# Fitting a nanobody to a gamma-glutamylcyclotransferase family protein

How can a binder cover exposed hydrocarbon while also satisfying the polar groups beside it? Our target, a gamma-glutamylcyclotransferase family protein from Cyclonatronum, poses this problem with a site where helical leucines and a glycine lie among histidines, acidic residues and aromatic loop residues.

Target: MKHLVFVYGTLKKGYHNHHLLDGADFVGVSEVMGYELWDLGPYPGIRPAAEAGSAVQVEIYAVDVLTLSLLDGLEGFIAADNPDNYYDRVLTRDKQRRQGWIYVLRESVLHTFQLTKKARKVQDGRY

Starting nanobody: EVQLVESGGGLVQAGGSLRLSCVASGITLSRFAVAWYRQPPGNERDWVATIINDVTLYADSVKGRFTVSRDNAKNTLYLQMNSLEPEDTATYYCWDQRRAIWGQGTLVTVSS

All structures, and all verdicts on binding, are computed rather than measured. Numbering is sequential along each chain and follows no antibody scheme. Mutations are always in the binder, and each variant is compared with the parent sequence, the best design so far.

## Variant 1

Problem: Is arginine in place of Asn53 expected to raise or lower binding?

Solution: Neither, most likely, so the parent stays. In CDR2, Asn53 only grazes target Gly73, and arginine finds no steady partner, although binder Trp95 now rests against target His16.

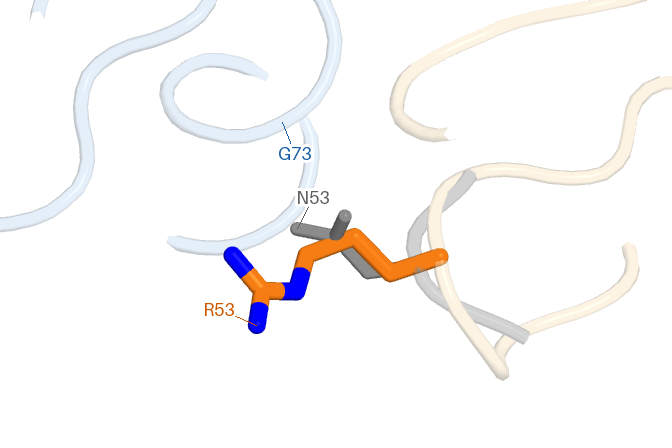
Arginine in place of Asn53 near Gly73, with the old side chain gray, the new one orange and target residues blue. In every panel, a dashed line is a polar contact in that particular model; the text counts only contacts that most of the models share.

## Variant 2

Problem: With isoleucine in place of Phe32 and threonine in place of Ile52, is the modelled binder stronger or weaker?

Solution: Much weaker. In the parent, Phe32 of CDR1 covers target Gly76 and Ile78, while Ile52 of CDR2 meets target Leu20 and Gly73. The variant cannot be placed reliably, and either mutation could be responsible.

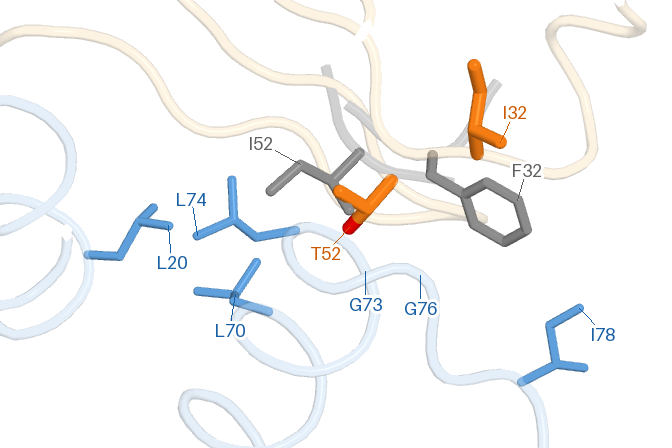
Isoleucine at 32 and threonine at 52, with target Leu20, Gly73, Gly76 and Ile78.

## Variant 3

Problem: Is asparagine in place of Gln97 tolerated without loss of predicted affinity?

Solution: Yes, with about the same affinity predicted, so the parent stays. Both amides lie against target Leu74, suggesting that this CDR3 contact can spare a methylene group.

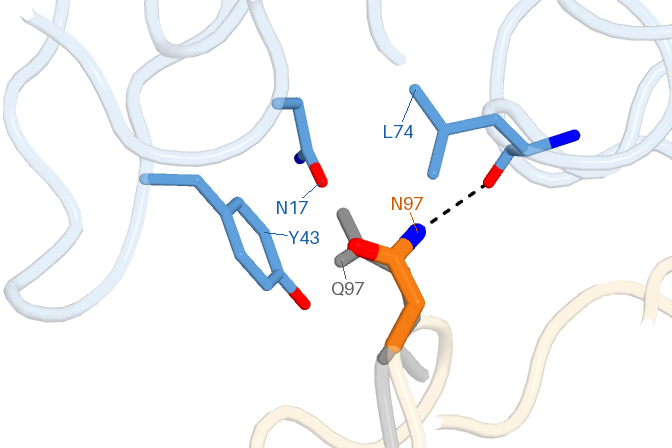
Asparagine at 97, with target Asn17, Tyr43 and Leu74.

## Variant 4

Problem: Do valine in place of Phe32 and isoleucine in place of Asn53 weaken or strengthen the computed grip?

Solution: They weaken it greatly, leaving no dependable model of the complex. Valine may cover target Gly76 and Ile78 less well than the ring does, but the mutation beside target Gly73 could also contribute.

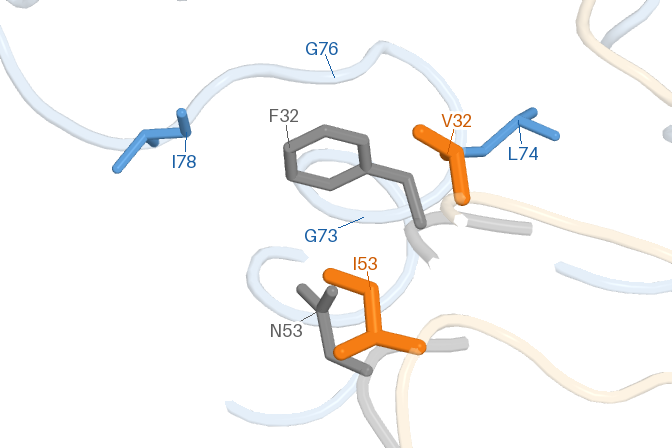
Valine at 32 and isoleucine at 53, with target Gly73, Gly76 and Ile78.

## Variant 5

Problem: Are isoleucine in place of Phe32 and lysine in place of Ala33 neutral for predicted binding?

Solution: No, they are highly detrimental, and the binder's position becomes uncertain. Ala33 sits against target Leu74, where a long, charged side chain may lack room. Losing the Phe32 ring is another possible cause.

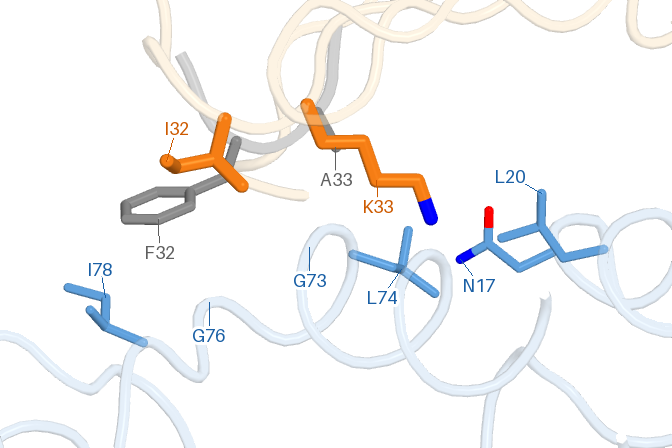
Isoleucine at 32 and lysine at 33, laid onto the parent's pose near target Leu74, Gly76 and Ile78.

## Variant 6

Problem: Does modelled binding get better or worse with glutamine in place of Ile52?

Solution: Far worse, with no trustworthy placement. This single mutation puts an amide where hydrocarbon meets target Leu20 and Gly73. Burying it without hydrogen-bond partners is a plausible cost.

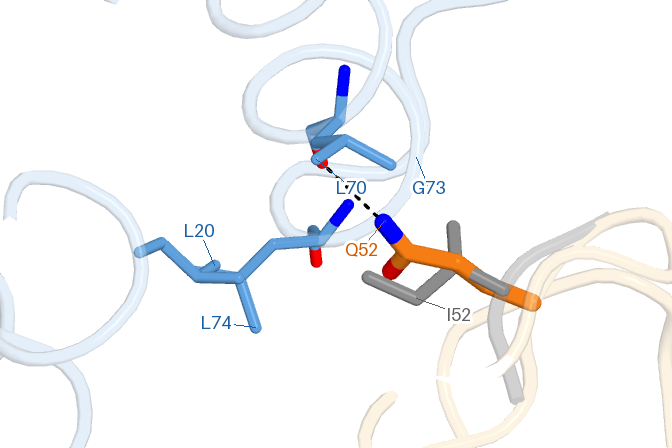
Glutamine at 52, with target Leu20, Leu70, Gly73 and Leu74.

## Variant 7

Problem: Would leucine in place of Ile52 and arginine in place of Trp95 be expected to raise or lower binding?

Solution: Lower it sharply, and no convincing complex emerges. Leucine stays nonpolar but branches differently beside target Leu20 and Gly73. Arginine puts charge where CDR3's Trp95 brushes target His16. Their effects cannot be separated.

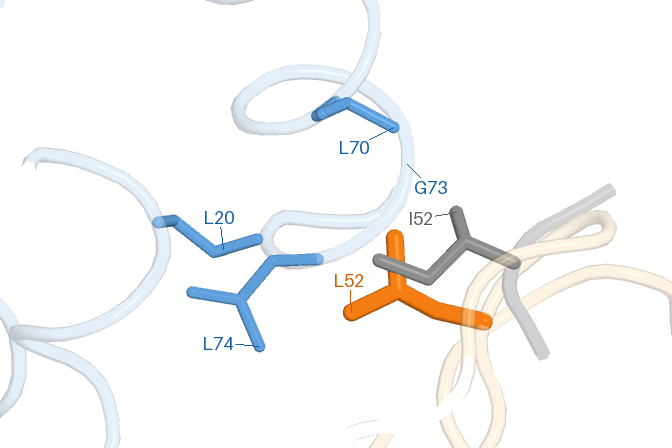
Leucine at 52, with target Leu20, Leu70, Gly73 and Leu74.

## Variant 8

Problem: With leucine in place of Thr50 and threonine in place of Ile52, is the predicted binder stronger or weaker?

Solution: Much weaker, with its orientation unresolved. Thr50 of CDR2 only skims target His19. Adding bulk there while making position 52 more polar may spoil the fit around target Leu20.

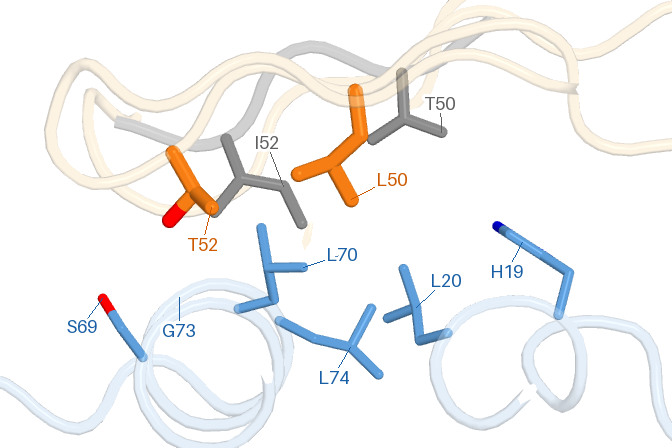
Leucine at 50 and threonine at 52, with target His19, Leu20 and Gly73.

## Variant 9

Problem: Is lysine in place of Leu57 tolerated without loss of computed affinity?

Solution: Yes, and predicted affinity even improves, making this the parent sequence. Lysine keeps this CDR2 position's contact with target Leu70, adds packing against target Leu20 and hydrogen-bonds to that residue's backbone. A hydrocarbon stem with a polar tip appears to suit this spot. Elsewhere, binder Ile52 gains target Leu74, while binder Ala100 leaves target Tyr43.

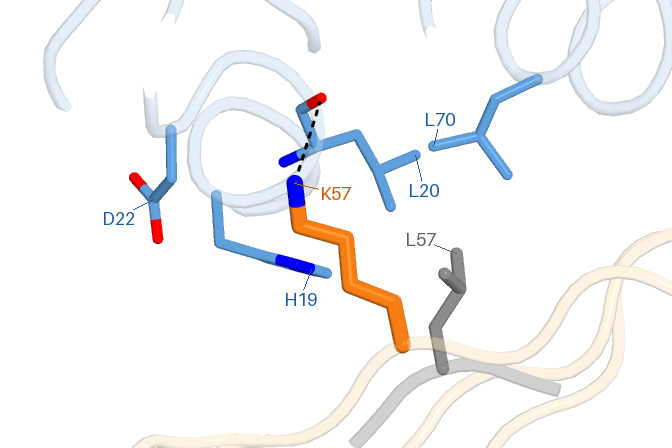
Lysine at 57, with target Leu20, Asp22 and Leu70.

## Variant 10

Problem: Do leucine in place of Ile52 and serine in place of Arg98 weaken or strengthen the modelled grip?

Solution: They weaken it severely, and the complex is poorly defined. Ile52 now lies against target Leu70, Gly73 and Leu74. Arg98 of CDR3 leans on target Tyr86 and hydrogen-bonds through its backbone to target Tyr43. Serine could keep that bond but offers little packing surface; either mutation may be at fault.

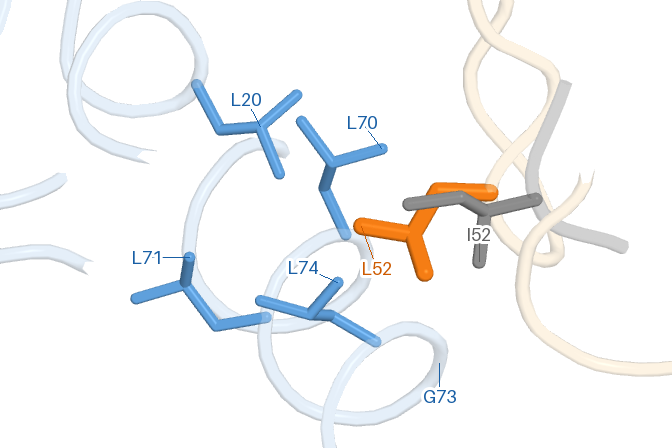
Leucine at 52, laid onto the parent's pose near target Leu70, Gly73 and Leu74.

## Variant 11

Problem: Are arginine in place of Trp95 and serine in place of Arg98 neutral for predicted binding?

Solution: No, they are very harmful, and no reliable arrangement is found. Trp95 has little contact with target His16, so stripping Arg98 from target Tyr86 is the more obvious suspect. However, tryptophan may help support the nanobody itself.

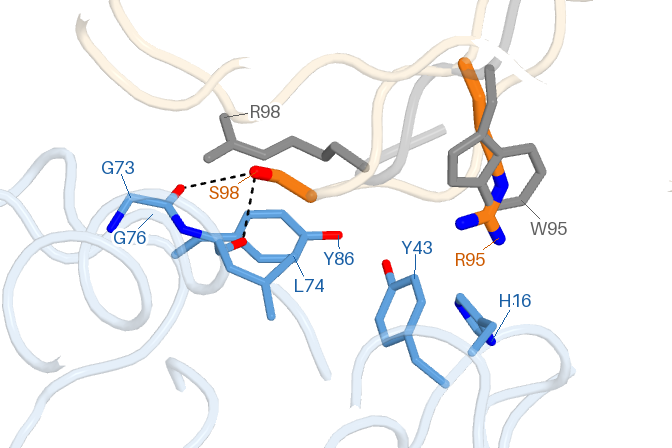
Arginine at 95 and serine at 98, with target His16, Tyr43 and Tyr86.

## Variant 12

Problem: Does computed binding get better or worse with aspartate in place of Asn53?

Solution: Far worse. A faint touch on target Gly73 disappears and binder Phe32 gains contact with target Gly76, which hardly explains the drop. Since arginine is tolerated here, negative charge near target Asp72 may be the trouble.

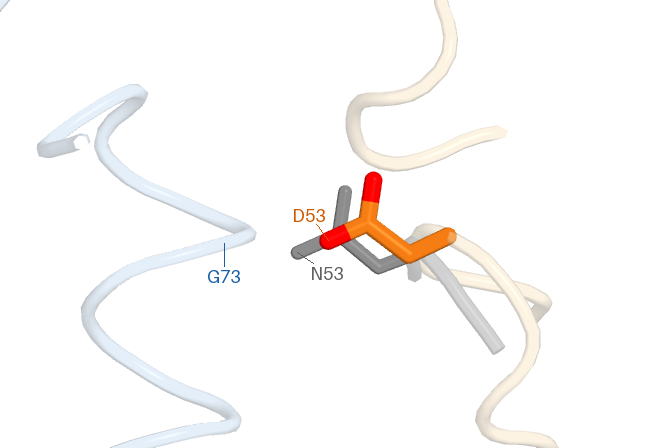
Aspartate at 53 near target Gly73.

## Variant 13

Problem: Would arginine in place of Asn53 and glutamate in place of Gln97 be expected to raise or lower binding?

Solution: Raise it, and both mutations enter the parent sequence. Glutamate keeps glutamine's hydrogen bond to target Asn17 and its packing on target Leu74, and adds a hydrogen bond to target His16. Arginine settles against target Gly73, while binder Ala33 loses its packing on target Leu74. Arginine alone is neutral in an earlier parent, which hints at a role for the carboxylate without proving it.

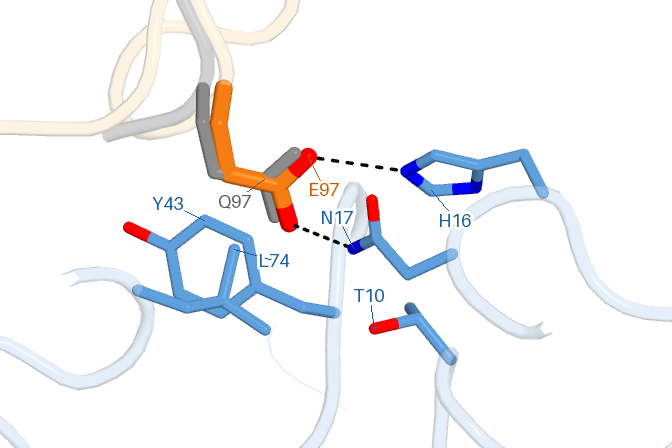
Glutamate at 97, with target His16, Asn17 and Leu74.

## Variant 14

Problem: With glycine in place of Phe32 and threonine in place of Val55, is the modelled binder stronger or weaker?

Solution: Stronger, so both are carried forward. Glycine gives up the ring's contacts with target Gly76 and Tyr86 and merely brushes target Gly73. Threonine, in CDR2, meets target Leu70 as valine does. Hydrogen bonds from binder Lys57 and Arg98 to the target backbone at Leu20 and Leu74, respectively, also vanish. The contacts do not explain the gain, but the ring is evidently dispensable here.

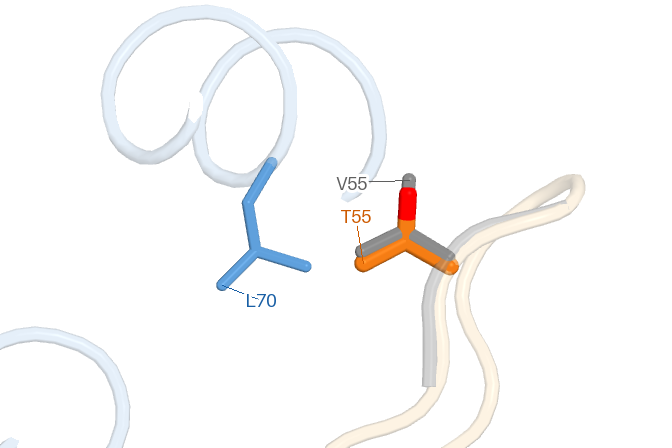
Threonine at 55 beside target Leu70.

## Variant 15

Problem: Are glycine in place of Ile52 and leucine in place of Arg53 tolerated without loss of predicted affinity?

Solution: No, predicted affinity falls. Glycine trades packing on target Leu70, Gly73 and Leu74 for a slight touch on Leu70. Leucine only skims the surface and cannot make the hydrogen bond that Arg53 now forms with the backbone of target Phe77. Binder Ala33 gains packing on target Gly73 and Leu74 and a backbone hydrogen bond with Gly73, apparently too little to compensate.

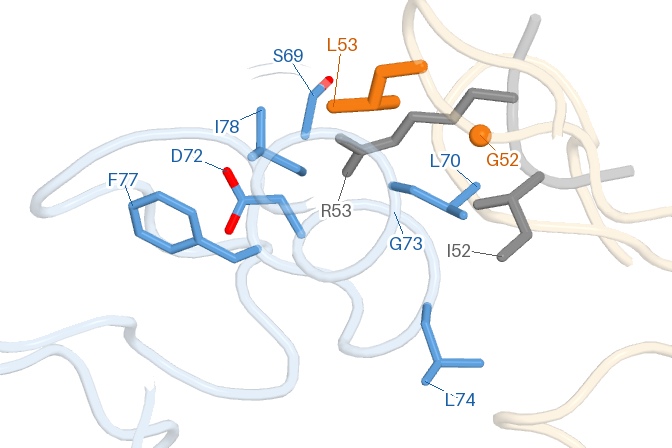
Glycine at 52 and leucine at 53, with target Leu70, Gly73, Leu74 and Phe77.

## Variant 16

Problem: Do alanine in place of Gly32 and phenylalanine in place of Ile52 weaken or strengthen the computed grip?

Solution: They weaken it markedly. Alanine has no lasting contact. The ring meets target Ser69, Leu70 and Gly73 but misses Leu74, and binder Arg53 loses both target Gly73 and its bond to target Phe77. Binder Ala33, Thr55 and Lys57 gain contacts, so the added bulk may be shifting the loops into a less favorable fit.

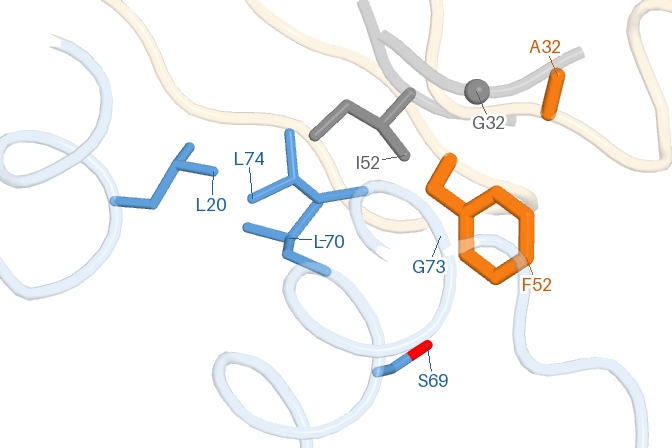
Alanine at 32 and phenylalanine at 52, with target Ser69, Leu70, Gly73 and Leu74.

## Variant 17

Problem: Are asparagine in place of Lys57 and serine in place of Arg98 neutral for modelled binding?

Solution: No, they are strongly detrimental, and the binder finds no clear seat. Both remove a positive charge and shorten a side chain that rests on the target, Lys57 on Leu70 and Arg98 on Tyr86. Neither is tested alone.

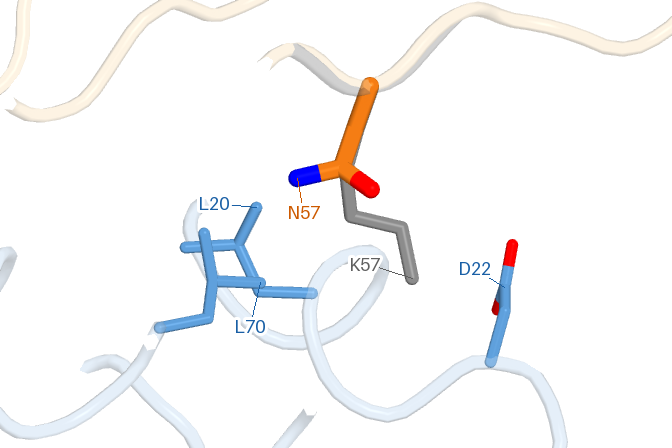
Asparagine at 57, laid onto the parent's pose near target Leu20, Asp22 and Leu70.

## Variant 18

Problem: Does predicted binding get better or worse with glycine in place of Ala33 and alanine in place of Ile52?

Solution: Better, and this becomes the parent sequence. Alanine keeps only target Gly73, giving up Leu70 and Leu74, and glycine lightly touches target Gly73 and Leu74. Meanwhile, framework Trp47 and binder Lys57 gain packing on target Leu20, and Lys57 hydrogen-bonds to the backbone of target Asp22. Together, the smaller residues may let their neighbors approach more closely.

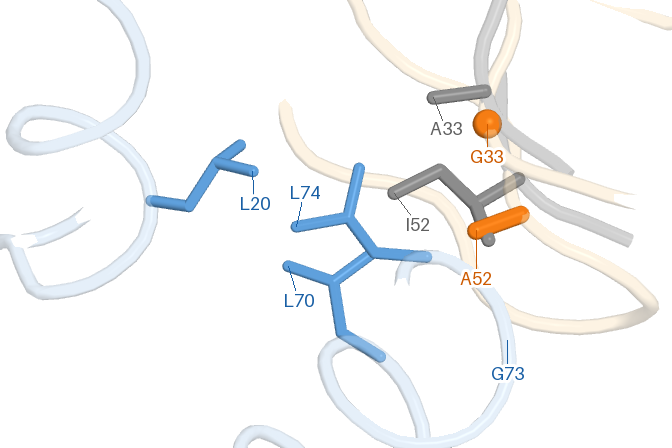
Glycine at 33 and alanine at 52, with target Leu20, Leu70, Gly73 and Leu74.

## Variant 19

Problem: Would isoleucine in place of Ala52 and valine in place of Thr55 be expected to raise or lower binding?

Solution: Lower it considerably. Isoleucine regains target Leu70 and Leu74, but valine keeps only Leu70 where threonine also reaches target Leu66, and binder Trp47 loses target Leu20. Extra contact at one position may come at its neighbors' expense, though neither reversal is isolated.

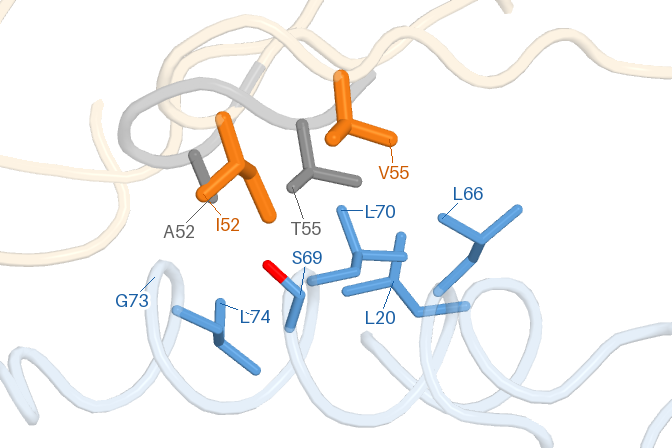
Isoleucine at 52 and valine at 55, with target Leu20, Leu66, Leu70 and Leu74.

## What this target wants from a binder

The best design is variant 18, predicted to bind far better than the start, with a confidently modelled interface. It carries Gly32, Gly33, Ala52, Arg53, Thr55, Lys57 and Glu97.

Final nanobody: EVQLVESGGGLVQAGGSLRLSCVASGITLSRGGVAWYRQPPGNERDWVATIARDTTKYADSVKGRFTVSRDNAKNTLYLQMNSLEPEDTATYYCWDERRAIWGQGTLVTVSS

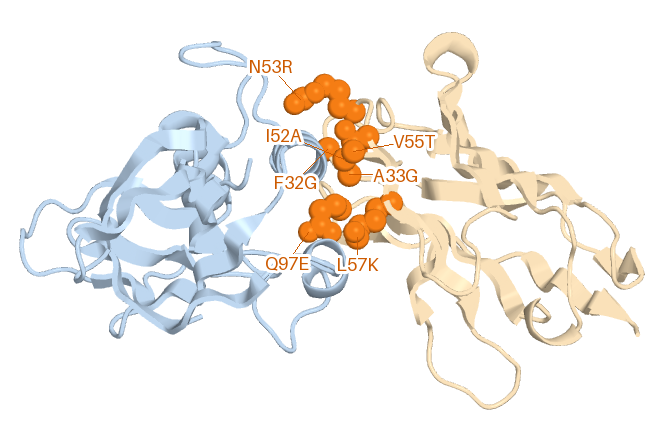
The final complex, with the target pale blue, the binder pale orange and side chains that differ from the start as orange spheres.

The predictions favor compact residues facing the target helix around Gly73: alanine at binder position 52, glycines at 32 and 33, and threonine at 55 against target Leu66 and Leu70. These arrive in pairs, so their individual contributions remain uncertain.

Around them, the models favor side chains that both pack and hydrogen-bond. Binder Trp47 bonds to target His19 and, with Thr50, covers target Leu20. Lys57 spans target Leu20 and Leu70 and reaches the Asp22 backbone. Arg53 rests on target Gly73 and bonds to the Phe77 backbone. In CDR3, Glu97 engages target His16, Asn17 and Leu74, Arg98 meets target Tyr43 and Tyr86, and Ala100 sits on target Pro42.

The clearest things to avoid are glutamine at 52 and aspartate at 53, each predicted to be very harmful alone. Tested only in combination, the predictions also disfavor isoleucine or valine at 32, threonine, leucine or phenylalanine at 52, arginine at 95 and serine at 98.